The starting design is a nanobody that lies along a helix of its target, a DUF4325 domain-containing protein from Enterobacterales. Every structure and outcome here is computed, and nothing has been measured.

Target: MSNVNIKLPRGDLASRRLAIPRRYQIEEAINGSNTVFLDLSEVESISESYADELFGVLTVKYGHEAVLQKVKISGAPKSVVKNIAIVIQRRKNEMLKKSVSVGSSFSYLATC

Starting nanobody: QVQLVESGGGSVQAGGSLRLSCAASGSISSFDMAAWFRQAPGKGREGVAVIDSNGNTYDAVKGRFTISQDNAKNTLYLQMNSLKPEDTAMYYCAAEADDTPYENIDLDLLMDYWGQGTQVTVSS

Predicted complex (target, then binder):
Amino acid sequence: MSNVNIKLPRGDLASRRLAIPRRYQIEEAINGSNTVFLDLSEVESISESYADELFGVLTVKYGHEAVLQKVKISGAPKSVVKNIAIVIQRRKNEMLKKSVSVGSSFSYLATC
Amino acid sequence: QVQLVESGGGSVQAGGSLRLSCAASGSISSFDMAAWFRQAPGKGREGVAVIDSNGNTYDAVKGRFTISQDNAKNTLYLQMNSLKPEDTAMYYCAAEADDTPYENIDLDLLMDYWGQGTQVTVSS
């Protein structure tokens, strides 16, 4: 048994702070060796900051390939998928440039 | 249907600049999403910049590369400044077609059309 289904809230997902508990929910499922199926069918829009907190941080923590393998989305509007994909690509690019220093919390970078 | 043709590649000294162009033809009236990717030999393909149909830009590699478009000509541009030897790669223009790839969150996998690429070589 390896599938966990999570439905994201209806409407506009804008606040990074509101993404944090959702990210923890996904992390717990991944850590339990589950594939996470995210239902975005009621999501109308997603901000860059919400998408980064939910998918970008996951990419930094687990790596690009693991996120693509373990986190599946469905039902999302085209604009939502584009924002998620851009955020994931941005974090992937950052990791490629700085893989040697990724383990230091002090190495925060102002890449915004 | 849609064809993408890159141009503007070439050899340049480190610190120099190049401007790549990507002309679109066929039936696409605007790029719902378009991007520039690059791939050095033996390395994975890396997205460098994205532009959406509203003209908003998203830089996946900050600081030195700027994507833009000319809507009248269906042409995308990549302005590359302060080039470094590690920027040596084949550069590809890509565009997203219709809604088929909604289940993909990898930018590479969202793209339906790809150009043949233009080589950029940066010498030290």
């Amino acid at each position: 048994m390896s599938n966990v289904n999570i439905k994201l809230p209806r409407g506009d997902l804008a606040s990074r702070r509101l993404a944090i508990p959702r990210r923890y929910q996904i992390e717990e499922a991944i850590n339990g060796s589950n594939t996470v199926f995210l239902d975005l069918s009621e999501v109308e829009s997603i901000s860059e900051s919400y998408a980064d907190e939910l998918f970008g941080v996951l990419t930094v923590k687990y790596g690009h390939e693991a996120v693509l393998q373990k986190v599946k989305i469905s039902g999302a509007p085209k604009s939502v998928v584009k924002n998620i994909a851009i955020v994931i690509q941005r974090r992937k690019n950052e990791m490629l440039k700085k893989s040697v220093s990724v383990g230091s919390s002090f190495s925060y970078l102002a890449t915004c | 249907q849609v064809q993408l043709v890159e141009s503007g590649g070439g050899s340049v000294q480190a610190g120099g600049s190049l401007r790549l162009s990507c002309a679109a033809s066929g039936s696409i009236s605007s790029f719902d999403m378009a991007a520039w990717f690059r791939q050095a030999p033996g390395k994975g393909r890396e997205g460098v910049a994205v532009i959406d149909s509203n003209g908003n830009t998203y830089d996946a590699v900050k600081g030195r590369f700027t994507i833009s478009q000319d809507n009248a000509k269906n042409t995308l541009y990549l302005q590359m400044n302060s080039l470094k030897p590690e920027d040596t790669a084949m550069y590809y223009c890509a565009a997203e077609a219709d809604d088929t790839p909604y289940e993909n969150i990898d930018l590479d996998l969202l793209m339906d059309y790809w150009g043949q690429g233009t080589q950029v070589t940066v010498s030290s």

Residues are numbered sequentially along each chain, not by an antibody scheme. The binder's CDR3 loop covers a hydrophobic patch that includes target Leu68, Ile73, Val81, Ile84 and Ile88. Acidic residues from CDR1 and CDR3 meet target Lys78 and Lys82, while CDR2 and the framework reach target Ile86, Arg90 and Asn93. Each trial swaps binder residues in the incumbent, the best design so far, which changes only when a variant beats it.

## Trial 1: CDR1 and CDR3

What happens with Met33 to Val, Glu96 to Leu, Asp98 to Arg and Leu110 to Val? Met33 rests on target Lys82, Glu96 forms salt bridges with target Lys78 and Lys82, Asp98 grazes Lys78, and Leu110 touches target Val81.

Result: The set is predicted to be strongly deleterious. No reliable pose emerges, and no swap can be singled out.

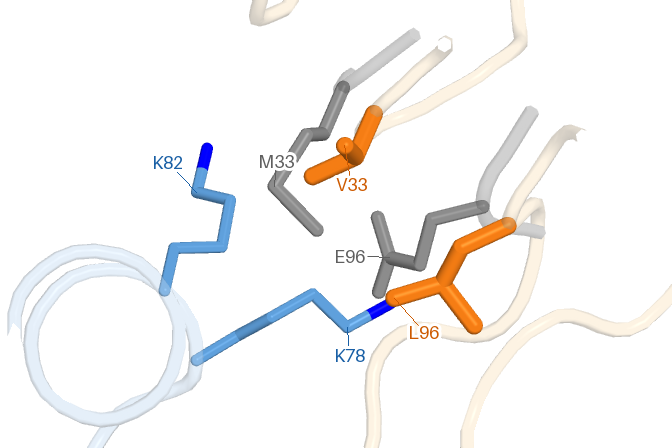
Met33 to Val and Glu96 to Leu near target Lys78 and Lys82, with old side chains gray, new ones orange and target residues blue. Only one of the repeated predictions is pictured each time, with dashes for its possible hydrogen bonds; the description keeps to bonds found in a majority of the models.

## Trial 2: Along CDR3

What about Glu96 to Trp, Glu103 to Gln, Asn104 to Ser and Ile105 to Leu? Glu96 pairs with the target lysines, Glu103 brushes target Ile73, Asn104 brushes Val81, and Ile105 sits in the hydrophobic patch.

Result: Predicted to be beneficial, this variant becomes the incumbent. Trp96 lies against target Lys78, Val81 and Lys82, and Leu105 stays in the patch. A broad ring on the lysines' carbon chains may outweigh the lost salt bridges, though the swaps are not separated.

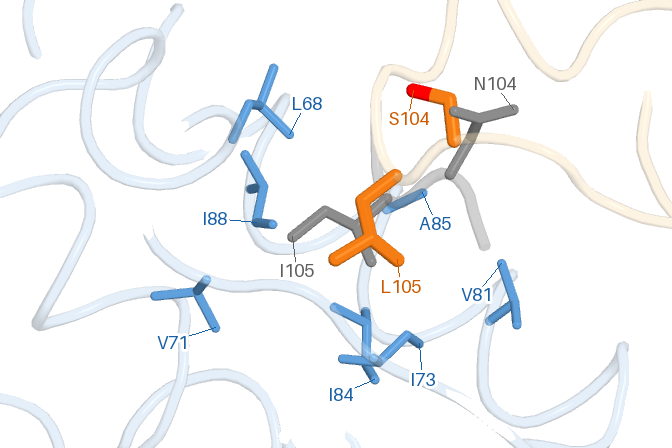
Ile105 to Leu and Asn104 to Ser near target Ile73, Val81, Ile84 and Ile88.

## Trial 3: Position 110

In CDR3, Leu110 leans on target Val81. How does Leu110 to Tyr fare?

Result: The swap is predicted to be strongly deleterious, leaving no dependable pose. The ring may be too bulky for this spot.

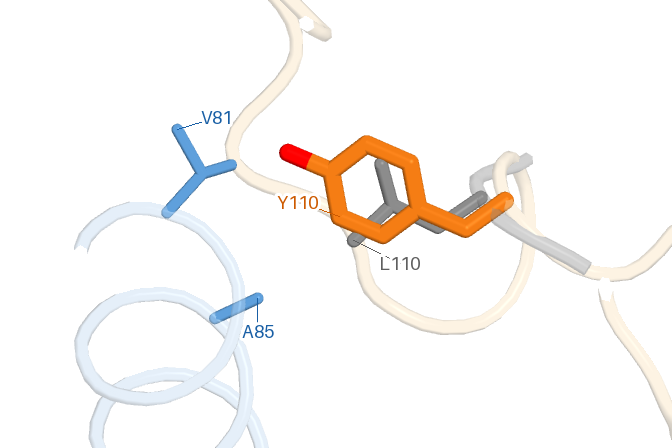
Leu110 to Tyr beside target Val81 and Ala85.

## Trial 4: Position 105

Leu105 nestles against target Ile73, Ile84 and Ile88. What does Leu105 to Ser do?

Result: A strongly deleterious effect is predicted, and the binder cannot be placed with confidence. Small, polar serine probably leaves the patch uncovered.

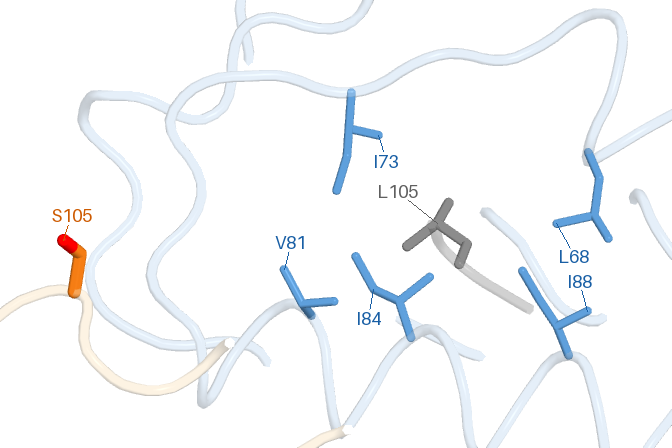
Leu105 to Ser, overlaid on the incumbent's pose, near target Ile73, Ile84 and Ile88.

## Trial 5: Glycine at 105

What if Leu105 to Gly removes the side chain from those same isoleucines?

Result: This too is predicted to be strongly deleterious, with no settled pose. Glycine adds no hydroxyl, so lost hydrophobic bulk is the likely common cause.

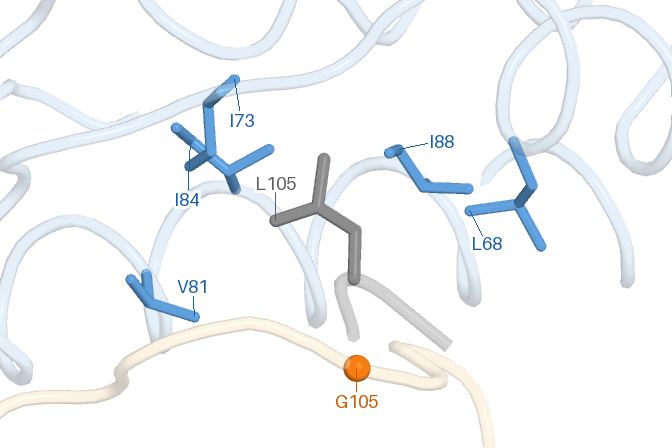
Leu105 to Gly, overlaid on the incumbent's pose, near target Ile73, Ile84 and Ile88.

## Trial 6: Position 97

Ala97 in CDR3 makes a backbone hydrogen bond to target Lys78. What follows from Ala97 to Lys?

Result: The swap is predicted to be deleterious. Lys97 holds no lasting target contact, and binder Met33 leaves target Ile86. The long side chain may disturb the loop's shape.

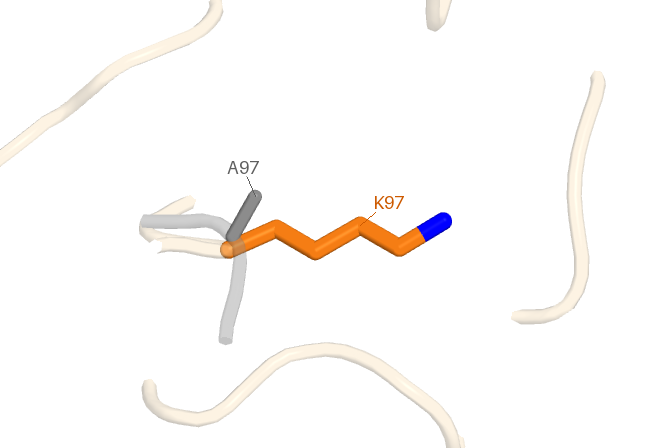
Ala97 to Lys, with the old binder overlaid on the new pose and no target residue near enough to draw.

## Trial 7: Position 98

Neighbouring Asp98 also bonds to target Lys78 through its backbone. How does Asp98 to Ala compare?

Result: It is predicted to be neutral, so the incumbent stays. Ala98 keeps the bond, suggesting that the acidic side chain is dispensable.

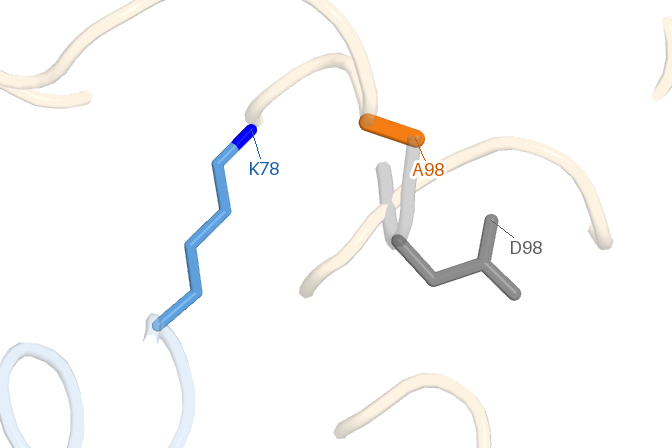
Asp98 to Ala beside target Lys78.

## Trial 8: Lysine at 98

And Asp98 to Lys, which reverses the charge at that backbone contact?

Result: The reversal is predicted to be beneficial and is carried forward. The bond to target Lys78 persists, but no new contact explains the gain.

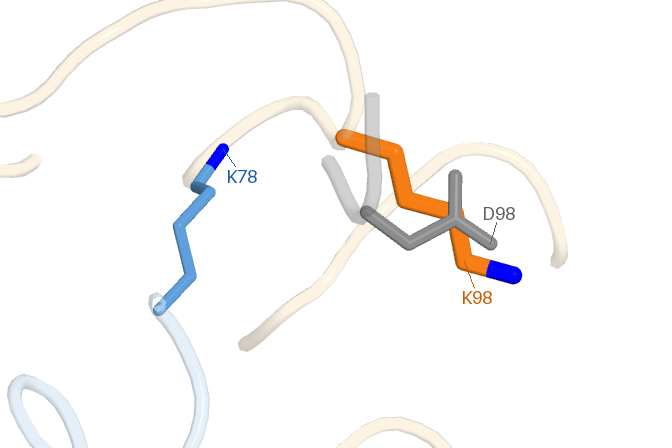
Asp98 to Lys beside target Lys78.

## Trial 9: A ring at 105

Leu105 now touches target Phe55, Ile73, Ile84 and Ile88. What comes of Leu105 to Phe?

Result: The swap is predicted to be neutral, and leucine stays. Phe105 keeps the isoleucines and trades target Phe55 for Val67, Leu68 and Val71. The patch seems to accept either large hydrophobic side chain.

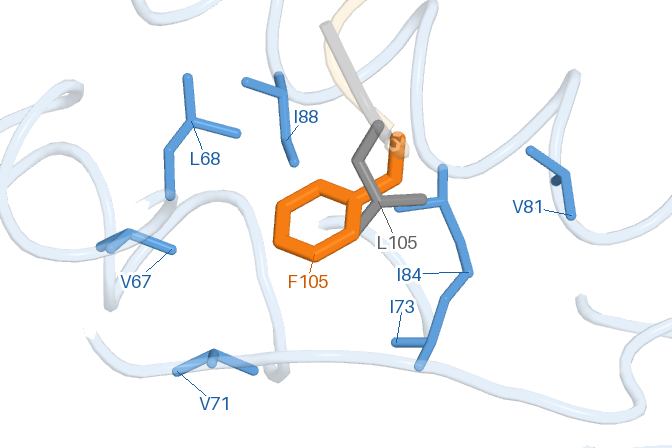
Leu105 to Phe among target Val67, Leu68, Val71, Ile73, Ile84 and Ile88.

## Trial 10: Position 58

Tyr58 in CDR2 rests on target Ile86, near Arg90. What is the effect of Tyr58 to Asp?

Result: It is predicted to be deleterious, although Asp58 still touches Ile86 and gains a salt bridge with Arg90. An exposed ion pair probably cannot replace a ring's cover of the isoleucine.

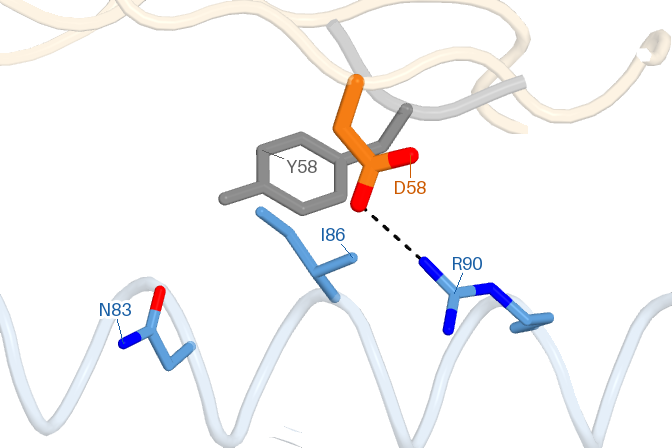
Tyr58 to Asp near target Ile86 and Arg90.

## Trial 11: Methionine at 110

How does Leu110 to Met play out at the contact with target Val81?

Result: The prediction is deleterious. Met110 touches target Ala85 instead, and binder Trp96 also loses Val81. Leucine's branched shape seems to matter as well as its hydrophobicity.

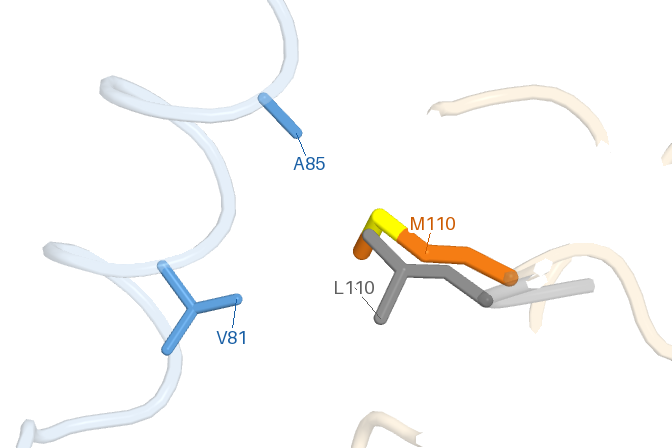
Leu110 to Met beside target Val81 and Ala85.

## Trial 12: Arginine at 110

What about Leu110 to Arg, against that same target valine?

Result: Arginine is predicted to be strongly deleterious, and no credible pose remains. A long, charged side chain likely fits poorly in this close, nonpolar space.

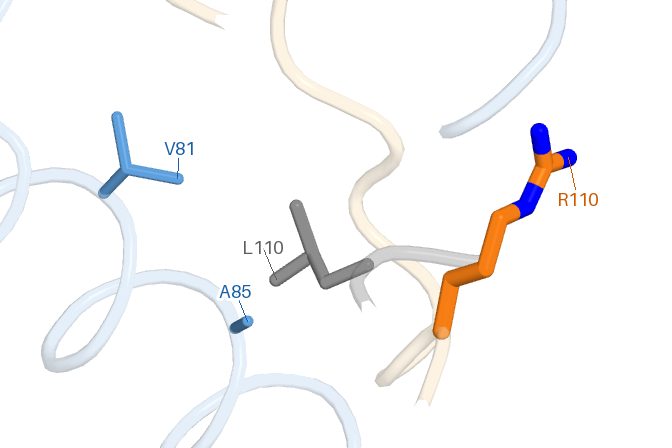
Leu110 to Arg beside target Val81 and Ala85.

## Trial 13: CDR2 and CDR3

Tyr58 covers target Ile86, Ser104 skims Val81, and Leu107 meets Gln89. How do Tyr58 to Gln, Ser104 to Asp and Leu107 to Phe fare together?

Result: They are predicted to be strongly deleterious, with no trustworthy pose. Losing the ring at 58 may contribute, but any of them could be responsible.

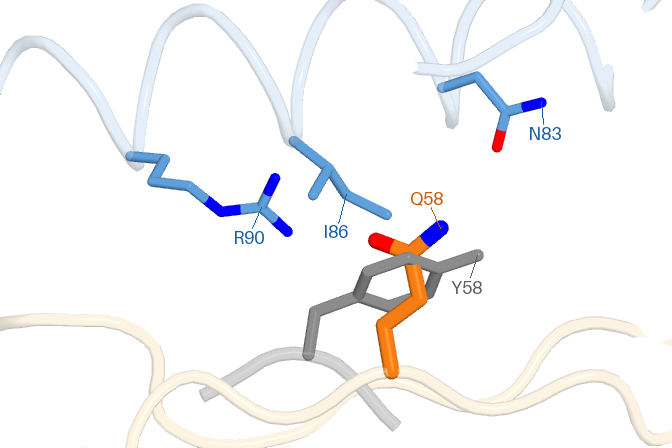
Tyr58 to Gln near target Ile86 and Arg90.

## Trial 14: Tryptophan at 58

What does Tyr58 to Trp do at the contact with target Ile86?

Result: The larger ring is predicted to be neutral and is not adopted here. Trp58 extends to target Gln89 and Arg90, but either aromatic may cover Ile86 well enough.

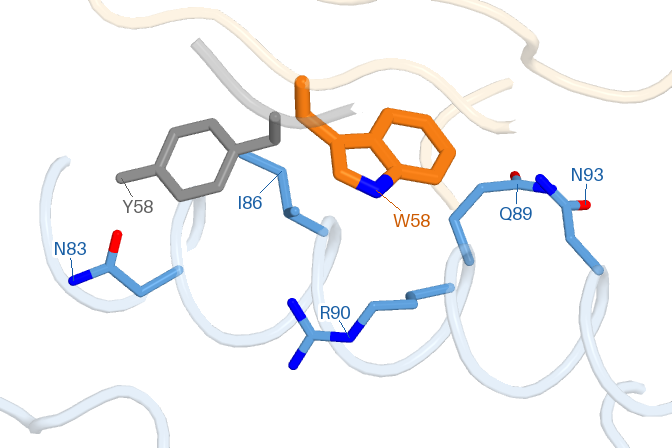
Tyr58 to Trp near target Ile86, Gln89 and Arg90.

## Trial 15: Position 100

Thr100 in CDR3 makes a backbone hydrogen bond to target Lys78. What happens with Thr100 to Asp?

Result: This swap is predicted to be beneficial and joins the incumbent. The bond survives and the pose shifts: binder Gln103 takes over target Ile73 from binder Tyr102, touches Ser74 and bonds to the Gly75 backbone. Aspartate may favor a loop shape that seats Gln103.

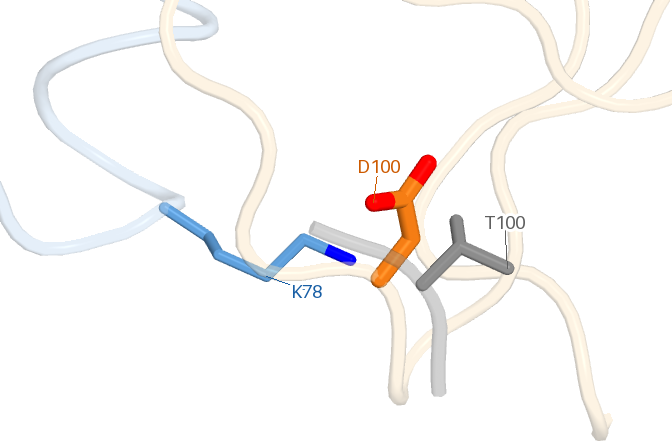
Thr100 to Asp beside target Lys78.

## Trial 16: Across the interface

What do Tyr58 to Trp, Trp96 to Glu, Lys98 to Glu and Leu105 to Gly do together? The old residues touch target Ile86, Lys78 and Val81, Lys78, and the hydrophobic patch, respectively.

Result: The combination is predicted to be strongly deleterious and yields no reliable pose. Gly105 did as much alone in trial 5, so it could suffice here.

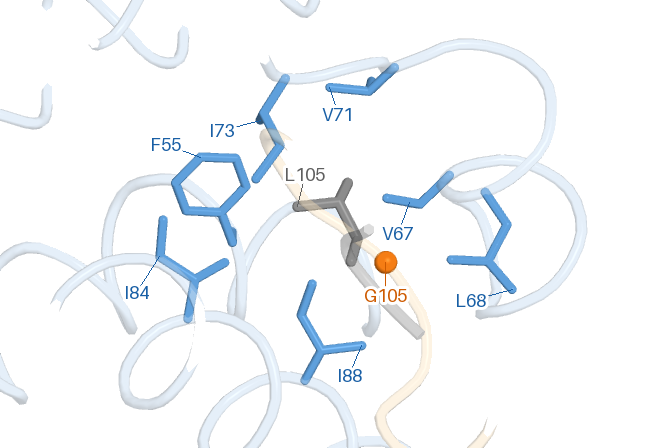
Leu105 to Gly, overlaid on the incumbent's pose, near target Phe55, Val71, Ile73 and Ile88.

## Trial 17: Positions 56, 58 and 103

Asn56 in CDR2 has no stable target contact, Tyr58 rests on target Ile86, and Gln103 bonds to the backbone of target Gly75 and Ala76. What follows from Asn56 to Lys, Tyr58 to Trp and Gln103 to Asp?

Result: Together they are predicted to be deleterious. Lys56 stays unengaged, Trp58 spreads as before, and Asp103 lets go as binder Tyr102 takes over the bonds. Shorter aspartate cannot donate hydrogen bonds as glutamine's amide does, a plausible cause, though Lys56 is not ruled out.

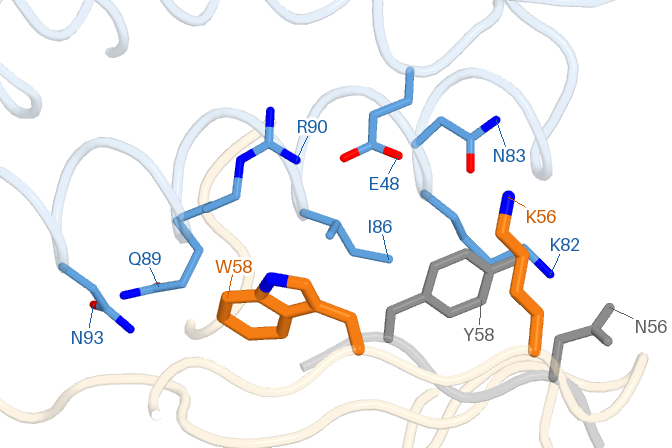
Tyr58 to Trp and Asn56 to Lys near target Lys82, Ile86, Gln89 and Arg90.

## Trial 18: Glutamate at 100

Asp100 bonds to target Lys78 through its backbone. How does Asp100 to Glu compare?

Result: The longer acid is predicted to be deleterious. Glu100 loses that bond, and binder Gln103 leaves target Ile73, Ser74 and Gly75. Aspartate's advantage therefore seems to depend on geometry, beyond charge alone.

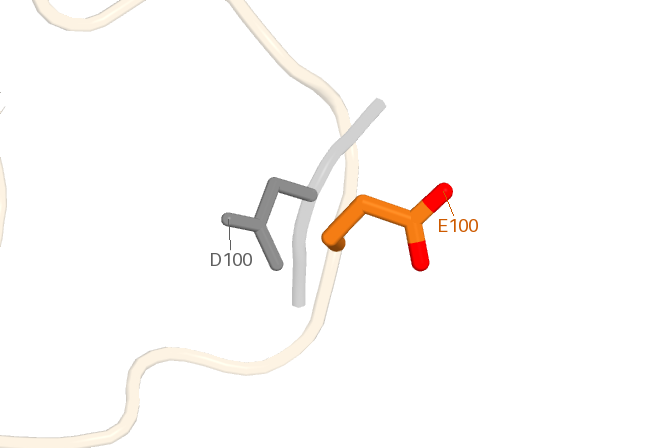
Asp100 to Glu, with no target residue near enough to draw.

## Trial 19: CDR1 and CDR2

Met33 touches target Lys82, Asn54 has no consistent target contact, and Tyr58 covers target Ile86. What comes of Met33 to Leu, Asn54 to Asp and Tyr58 to Trp?

Result: The set is predicted to be beneficial and becomes the incumbent. Leu33 keeps Lys82, Asp54 remains unengaged, and Trp58 adds Gln89 and Arg90. Since Trp58 alone was neutral earlier, these contacts do not settle where the gain arises.

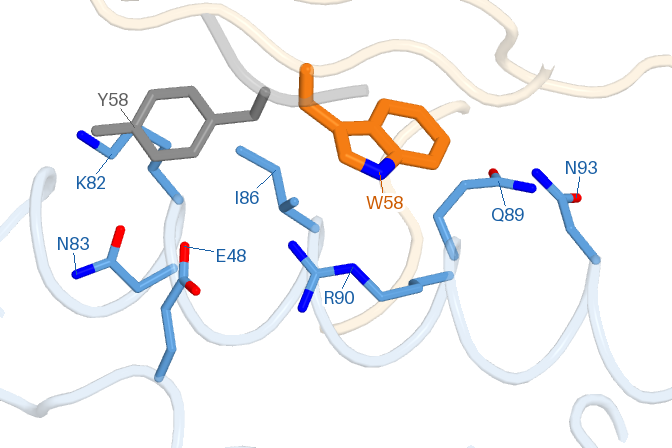
Tyr58 to Trp near target Ile86, Gln89 and Arg90.

## What the target wants

The best design carries the swaps of trials 2, 8, 15 and 19. It is predicted to be far better than the start, with a confidently modelled interface.

Final nanobody: QVQLVESGGGSVQAGGSLRLSCAASGSISSFDLAAWFRQAPGKGREGVAVIDSDGNTWDAVKGRFTISQDNAKNTLYLQMNSLKPEDTAMYYCAAWAKDDPYQSLDLDLLMDYWGQGTQVTVSS

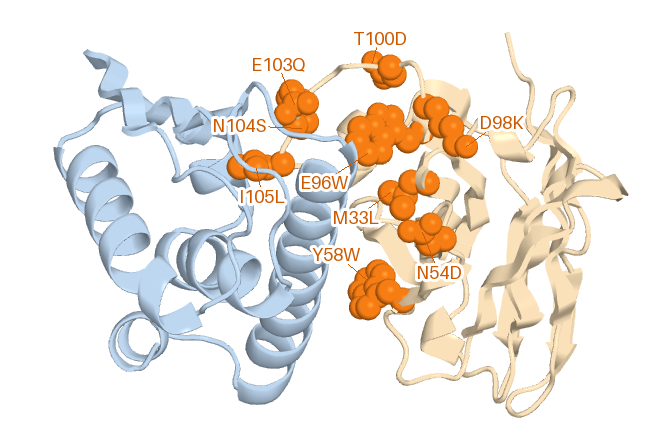
The final complex, with the target pale blue, the binder pale orange and side chains changed from the start as orange spheres.

The predictions favor a large hydrophobic side chain, Leu or Phe, at binder position 105 in the patch around target Ile73 and Ile88. They favor Leu110 against target Val81 and an aromatic at 58 over target Ile86. Binder Trp96 spans target Lys78, Val81 and Lys82, though it is never introduced alone.

Around this core, binder Asp32 and Asp52 form salt bridges with target Lys78 and Lys82, respectively. The backbone of binder Ala97, Lys98 and Asp100 also holds Lys78, and these are the preferred residues among those tried. Binder Gln103 meets the target backbone at Ala76.

The predictions disfavor Ser or Gly at 105, Tyr, Met or Arg at 110, Lys at 97, Glu at 100 and Asp at 58. Although the target helix is rich in positive charge, adding acid is no sure gain, and hydrophobic fit and loop shape appear to count for more.